# Fitting a minibinder to a DUF4936 family protein

The target is a DUF4936 family protein from an unclassified Roseateles, or possibly one domain of it.

Target sequence: MIEIYVYYKVAPARVEALHAVLRAWPQVRLMRRDGELGELQTWMEVHTGPDAERTAAALDGLVGPFVEGSRQVERFLPVATPAP

Starting design: SEVEEVIKQFRKIFKNFMEELEEEEDKEEAEENFYLLMLAIANTIKNLRKMGFSSEELKKIKVTVYKLFKKFMKKHGFEDEFIEEAMEELKEED

Here is the predicted structure of the unmutated complex.
């Protein structure tokens, strides 16, 4: 099943507002890069499960106005590893 | 329905966003973030059209969204002139 990792930079003025928006999608795991010293934070949305593609697409337009630069999207499939 | 689920999601966003704005001491920053929310929702509505929502479905969604924006702007003391200008810009996103 595909997993989608979306990351971008968030300025201090947008952090709490963007978080409030994203709380409407509690199934999306939000991560922040550890140890950043600058003002911009790097956030990552982790999209898994059967709705990953739908949710990532829904957030693209919604999140865009709040971020610095562009959203970076990486799409991963499971490597065929031994199942139990 | 899909329309009802979209509206439900927008209501959650508005609720969470307004709760955050009530805690914000910087009024100018709060207004900037609210304007960004308007753009975000307008972008989302354009994407719904690309996903195949009909004009009638989008009209129902837009009507609800416009009411939510107007209600919250008045509740939080935005000036009527600002509210009218913002609402006109949203209508012209067609």
């Amino acid at each position: 099943m595909i997993e989608i990792y979306v990351y971008y930079k968030v300025a201090p003025a947008r952090v709490e507002a963007l978080h409030a928006v994203l709380r409407a999608w509690p199934q999306v795991r939000l991560m922040r890069r550890d140890g950043e010293l600058g003002e911009l934070q790097t956030w990552m949305e982790v999209h898994t499960g059967p709705d990953a593609e739908r949710t990532a697409a829904a957030l693209d337009g919604l999140v865009g106005p709040f971020v610095e630069g562009s959203r970076q999207v990486e799409r991963f499939l499971p490597v065929a590893t031994p199942a139990p | 329905s899909e329309v009802e689920e979209v509206i439900k999601q927008f209501r959650k966003i508005f609720k969470n966003f307004m709760e955050e704005l009530e805690e914000e001491e910087d009024k100018e920053e709060a207004e900037e973030n609210f304007y960004l929310l308007m753009l975000a929702i307008a972008n989302t509505i354009k994407n719904l059209r690309k996903m195949g929502f009909s004009s009638e479905e989008l009209k129902k969604i837009k009507v609800t969204v416009y009411k939510l924006f107007k209600k919250f702007m008045k509740k939080h003391g935005f000036e009527d002139e600002f509210i009218e200008e913002a609402m006109e810009e949203l209508k012209e996103e067609d």

Every structure and binding outcome described here comes from computation rather than measurement.

The 94-residue binder lays its first two helices against a mostly helical face of the target. From helix 1, I13 and F17 cover a hydrophobic patch formed by the target's A17, V21, W25, L62 and F66, while the binder's E19 makes a salt bridge to target R23. Helix 2 runs from target A13 and R14 past P65 to G61.

Each candidate makes replacements in the binder and is compared with the working design, the best one so far.

## E to I at position 32, N to E at 33, A to R at 40

Problem: How would binding shift if the binder took on these replacements?

Solution: It would likely weaken sharply, and no reliable complex emerges. In the starting design, E32 pairs with target R14, N33 hydrogen-bonds to R14 and the target's A13 backbone, and A40 rests on target L62 and P65. Arginine may be too long for that last space, though any of the replacements could be responsible.

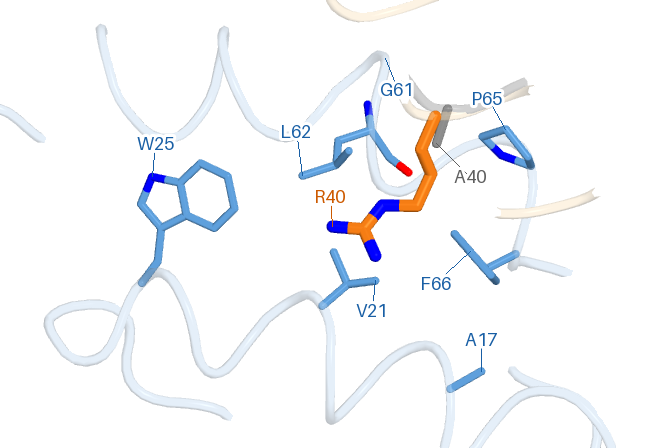
A to R at position 40, laid onto the starting pose near target L62 and P65, with the old side chain gray, the new one orange and target residues blue. The close-ups each come from a single predicted structure, whose polar contacts are dashed; the text follows the consensus of the predictions, so the two can differ.

## F to M at position 17, E to N at 20, E to Y at 29

Problem: How do these replacements affect recognition of the target?

Solution: Predicted recognition looks essentially the same. M17 keeps target A17 and F66 but loses V21. N20 trades a like-charge encounter with target E16 for a hydrogen bond to its backbone. Y29 bonds to the target's A13 backbone, while the binder's N33 stops doing so. Gains and losses may cancel.

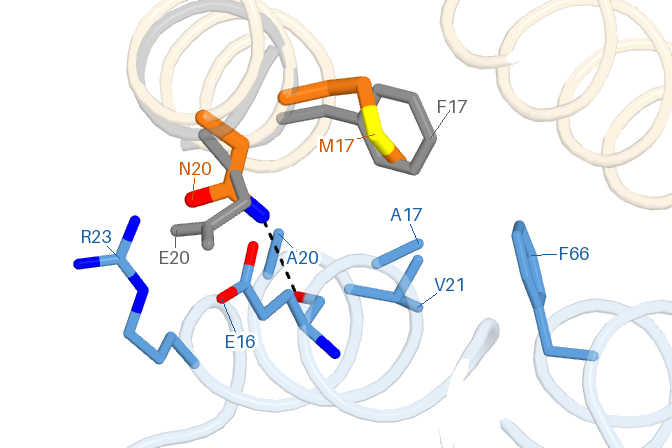
F to M at position 17 and E to N at 20, near target E16, A17, V21 and F66.

## I to F at position 13, E to W at 19, E to R at 20

Problem: Is this candidate predicted to bind more strongly?

Solution: No, it appears to bind far more weakly, without a dependable docking position. The binder's I13 fits among target V21, W25 and L62, where a ring may be too bulky. Tryptophan also cannot preserve the salt bridge to target R23.

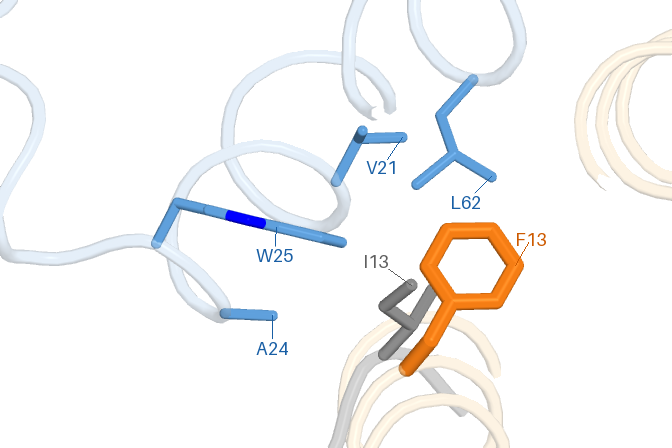
I to F at position 13, near target V21, W25 and L62.

## N to M at position 33, I to L at 41, N to F at 43

Problem: Is this set affinity-enhancing, affinity-reducing or affinity-neutral?

Solution: Strongly affinity-reducing in the prediction, which finds no convincing arrangement. The binder's I41 only grazes target L62, but N33 and N43 bond to the target backbone at A13 and G61. Their hydrophobic substitutes cannot, which may contribute.

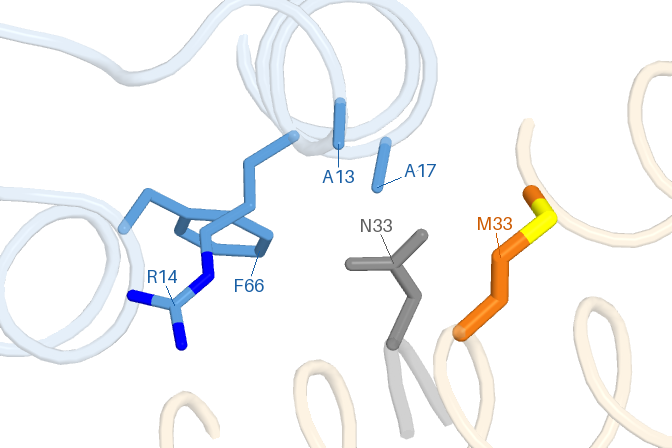
N to M at position 33, near target A13, R14 and A17.

## E to V at position 20, A to G at 40, N to Q at 47

Problem: What would these replacements do to binding?

Solution: It would probably strengthen. V20 keeps the packing on target E16 and A20 without placing one negative charge beside another. G40 makes only light contact with target G61, L62 and P65, and the longer Q47 reaches the target's A57 backbone with a hydrogen bond. Each could help, and all carry forward into the new working design.

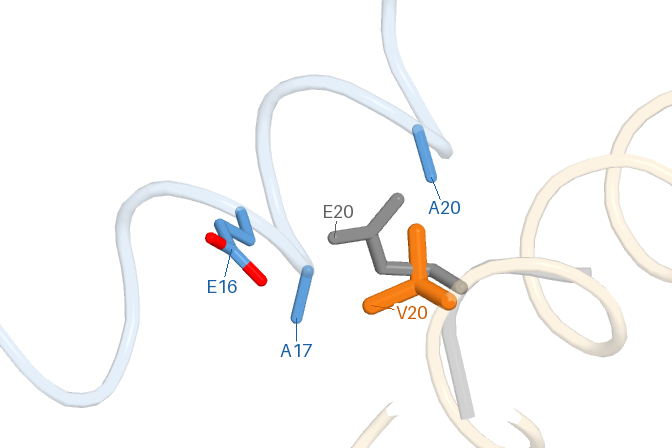
E to V at position 20, near target E16, A17 and A20.

## Q to K at position 9, F to L at 17, L to A at 37

Problem: Can you explain the effect of this set on recognition?

Solution: Modelled recognition hardly changes. Like glutamine, K9 bonds to the target's A24 backbone and lies against W25. L17 retains target A17 but loses V21 and F66. The binder's A37 now meets target F66 and its I13 meets target L62, perhaps compensating.

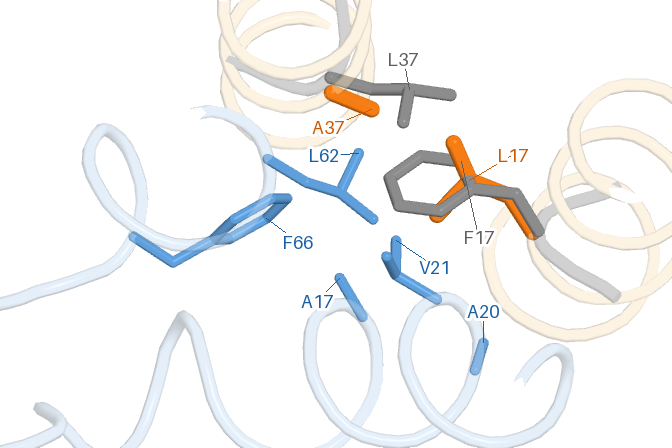
F to L at position 17 and L to A at 37, near target A17, V21 and F66.

## K to E at position 12, T to S at 44, E to K at 81

Problem: Does the prediction show stronger binding for this candidate?

Solution: No, it appears comparable. E12 settles against target A24, which lysine only brushes, while the binder's Q9 loses its hydrogen bond there. S44, like threonine, skims target A58, G61 and L62. Binder position 81 makes no lasting contact either way.

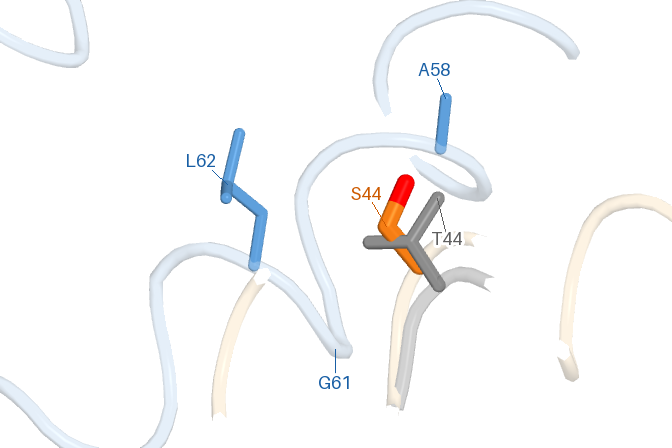
T to S at position 44, near target A58, G61 and L62.

## L to M at position 39, I to R at 41, N to G at 43

Problem: Would you categorise these replacements as enhancing, reducing or neutral for affinity?

Solution: They are predicted to be neutral. M39 takes over leucine's packing on target P65, and R41 stays marginal. G43 gives up the hydrogen bond to target G61, so that bond seems dispensable, at least when the binder's E29 gains a salt bridge to target R14.

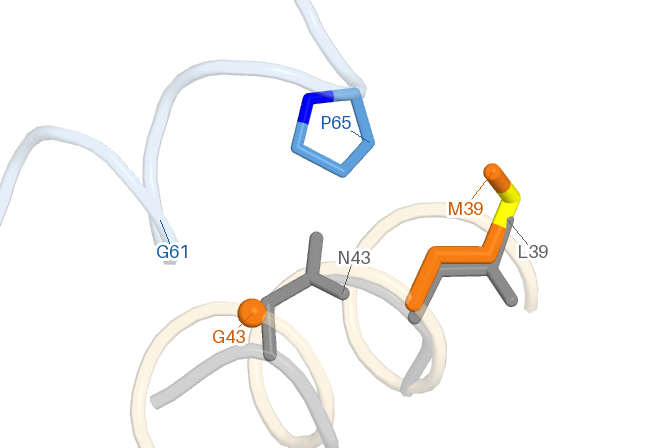
N to G at position 43 and L to M at 39, near target G61 and P65.

## F to Y at position 17, E to W at 19, L to F at 36

Problem: How would binding respond to these replacements?

Solution: It would likely weaken. Y17 loses target F66, and W19 exchanges the salt bridge to target R23 for a glancing contact. F36 keeps leucine's partners, target R14, P65 and F66. The lost charge pair is a plausible cause, as is a hydroxyl brought into a hydrophobic patch.

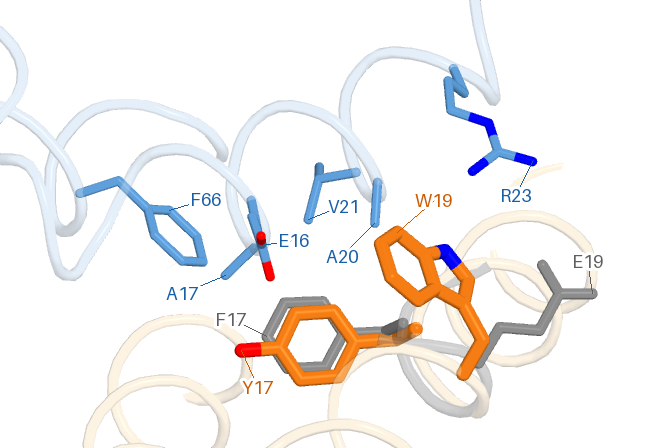
F to Y at position 17 and E to W at 19, near target V21, R23 and F66.

## N to M at position 16, V to W at 20, L to F at 37

Problem: How is recognition affected by this set?

Solution: It is expected to stay much the same. M16 loses the hydrogen bond to the target's A20 backbone but lies against R23 and A24. W20 extends valine's coverage to target A17, and F37 reaches target V21. Meanwhile the binder's F17 loses target A17 and F66, so the added bulk seems mainly to redistribute the packing.

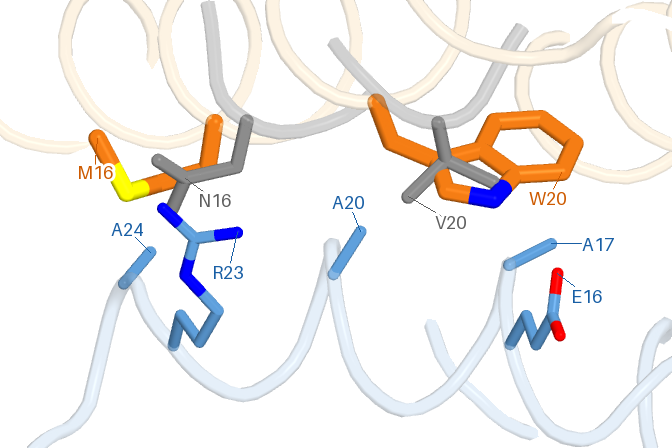
N to M at position 16 and V to W at 20, near target E16, A20 and R23.

## L to W at position 36, L to I at 37, N to F at 43

Problem: Is stronger binding predicted with these replacements?

Solution: No, it appears far weaker, and the binder cannot be placed with confidence. In the working design, L36 nestles among target R14, P65 and F66, N43 lies on target G61, and L37 is peripheral. Large rings at 36 or 43 may hold helix 2 away from the target.

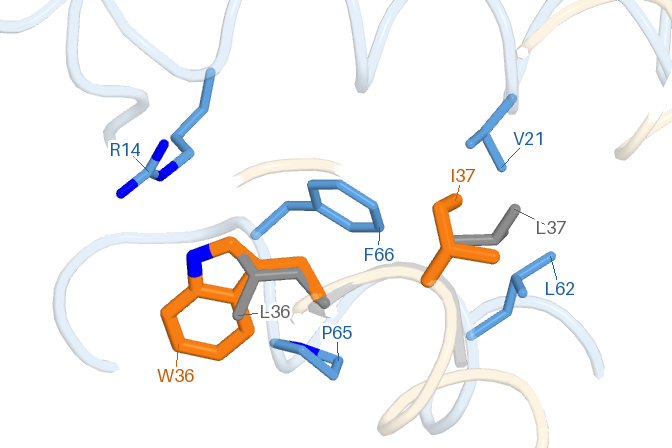
L to W at position 36 and L to I at 37, laid onto the working design's pose near target R14, P65 and F66.

## F to M at position 17, E to Y at 32, L to K at 39

Problem: Does this set count as affinity-enhancing, affinity-reducing or affinity-neutral?

Solution: Affinity-neutral, as modelled. M17 holds only target A17. Y32 still leans on target R14, and the binder's E29 takes over the salt bridge, possibly covering the loss. K39 rests on target P65 as leucine does, presumably through its hydrocarbon stem.

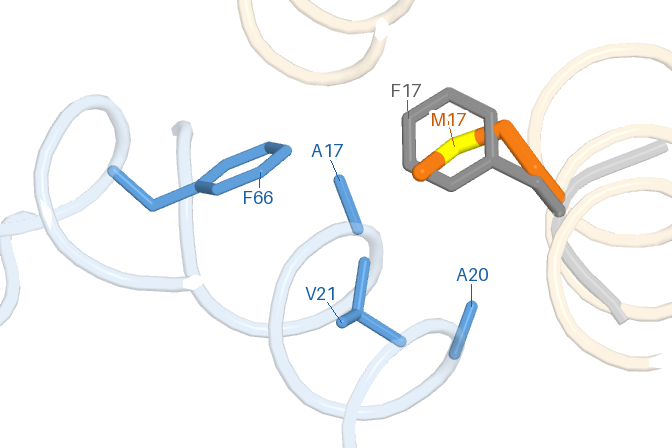
F to M at position 17, near target A17, V21 and F66.

## K to H at position 12, V to L at 20, E to K at 29

Problem: How would binding change with these replacements?

Solution: It would probably not shift. H12 gains contact with target A24, and L20 keeps target E16 while moving from A20 to A17. K29 still touches target A13 despite its reversed charge, suggesting a tolerant position.

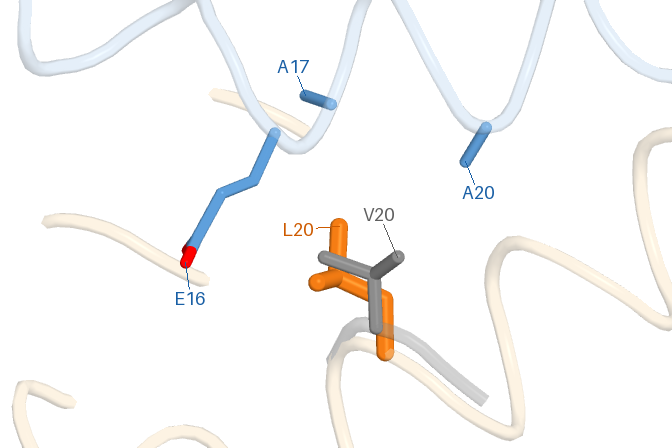
V to L at position 20, near target E16, A17 and A20.

## Q to K at position 9, F to L at 34, D to N at 94

Problem: What is the effect of these replacements on recognition?

Solution: Predicted recognition improves, and all of them join the working design. K9 preserves glutamine's contacts with target A24 and W25, while binder positions 34 and 94 have no stable target contact. The binder's E29 pairs with target R14, and its Q47 packs against target A57. Both K9 and that salt bridge also occur in neutral candidates, so the contacts do not clearly explain the gain.

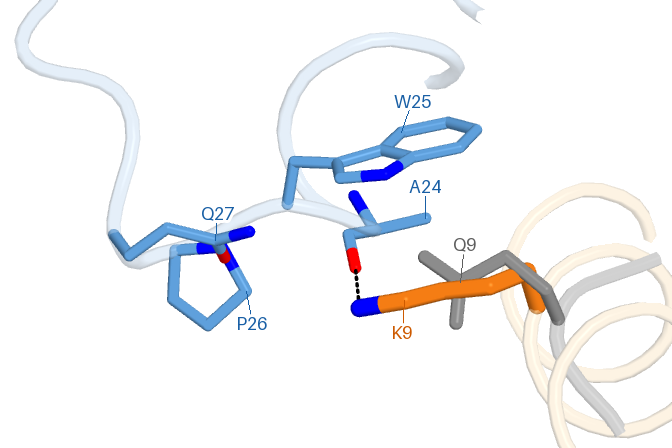
Q to K at position 9, near target A24 and W25.

## K to I at position 9, F to L at 17, G to Q at 40

Problem: Is this candidate expected to bind more tightly?

Solution: No, it appears to bind much more weakly, yielding no trustworthy complex. L17 is tolerated in an earlier candidate, so suspicion falls on the others. I9 cannot make lysine's hydrogen bond to target A24, although neutral candidates also lose that bond. Q40 may crowd target G61, L62 and P65.

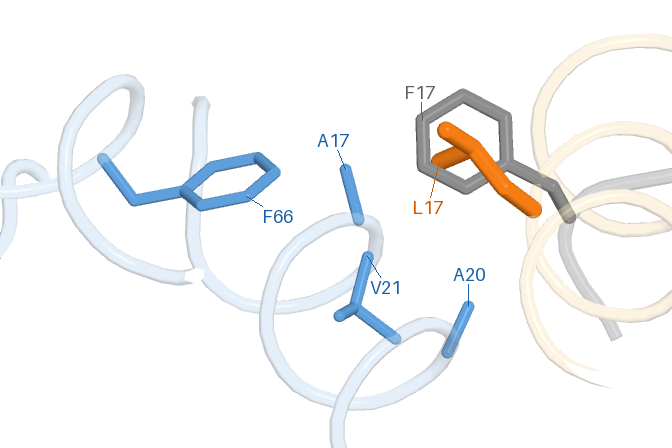
F to L at position 17, near target A17, V21 and F66.

## N to K at position 16, L to W at 36, G to S at 40

Problem: Are these replacements enhancing, reducing or neutral for affinity?

Solution: They are predicted to reduce it greatly. K16 loses the bond to target A20 and brings positive charge beside target R23, whose salt bridge with the binder's E19 disappears. W36 keeps leucine's partners. S40 bonds to the target's L62 backbone, while the binder's N43 loses its bond to target G61. Repulsion and crowding may outweigh the new contacts.

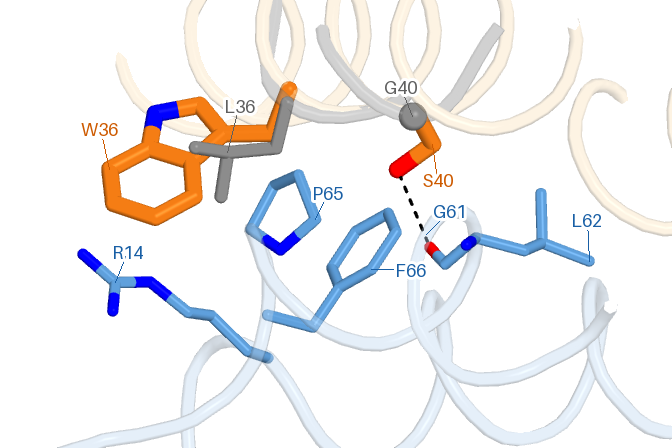
L to W at position 36 and G to S at 40, near target R14, L62, P65 and F66.

## The resulting design

The best design overall carries K9, V20, L34, G40, Q47 and N94. It is predicted to bind better than the start, with a confidently modelled interface.

Final design: SEVEEVIKKFRKIFKNFMEVLEEEEDKEEAEENLYLLMLGIANTIKQLRKMGFSSEELKKIKVTVYKLFKKFMKKHGFEDEFIEEAMEELKEEN

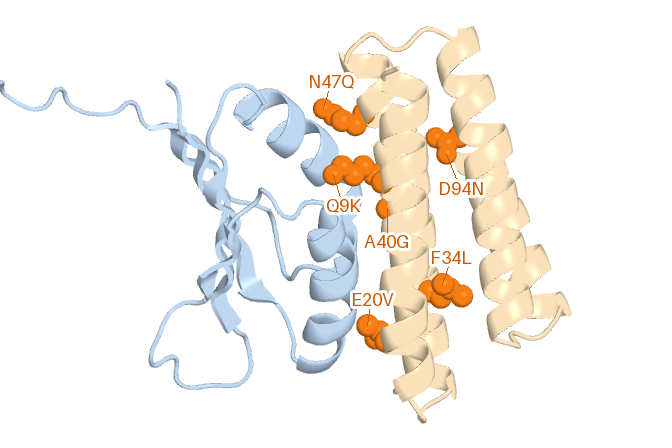
The final complex, with the target pale blue, the binder pale orange and side chains that differ from the start as orange spheres.

## What this target wants

Because replacements always come in groups, these preferences are inferences.

On helix 1, the predictions favor I13 and F17 over the target's hydrophobic patch around V21, although methionine or leucine can stand in at 17. They favor lysine or glutamine at 9, by target A24 and W25, and an uncharged residue at 20, by target E16. Near target R23, they favor keeping the binder's E19 and avoiding positive charge at 16.

On helix 2, they favor N33 for hydrogen bonds to target A13 and R14, with a glutamate at 29 or 32 to pair with R14. Along the target's stretch from A57 to F66, they favor leucine at 36, glycine or alanine at 40, asparagine or glycine at 43, and glutamine at 47. Binder positions 12 and 39 appear forgiving.

The main thing to avoid is bulk where the chains lie close. Every candidate with an aromatic ring at 13, 36 or 43, or anything larger than alanine at 40, is predicted to bind more weakly.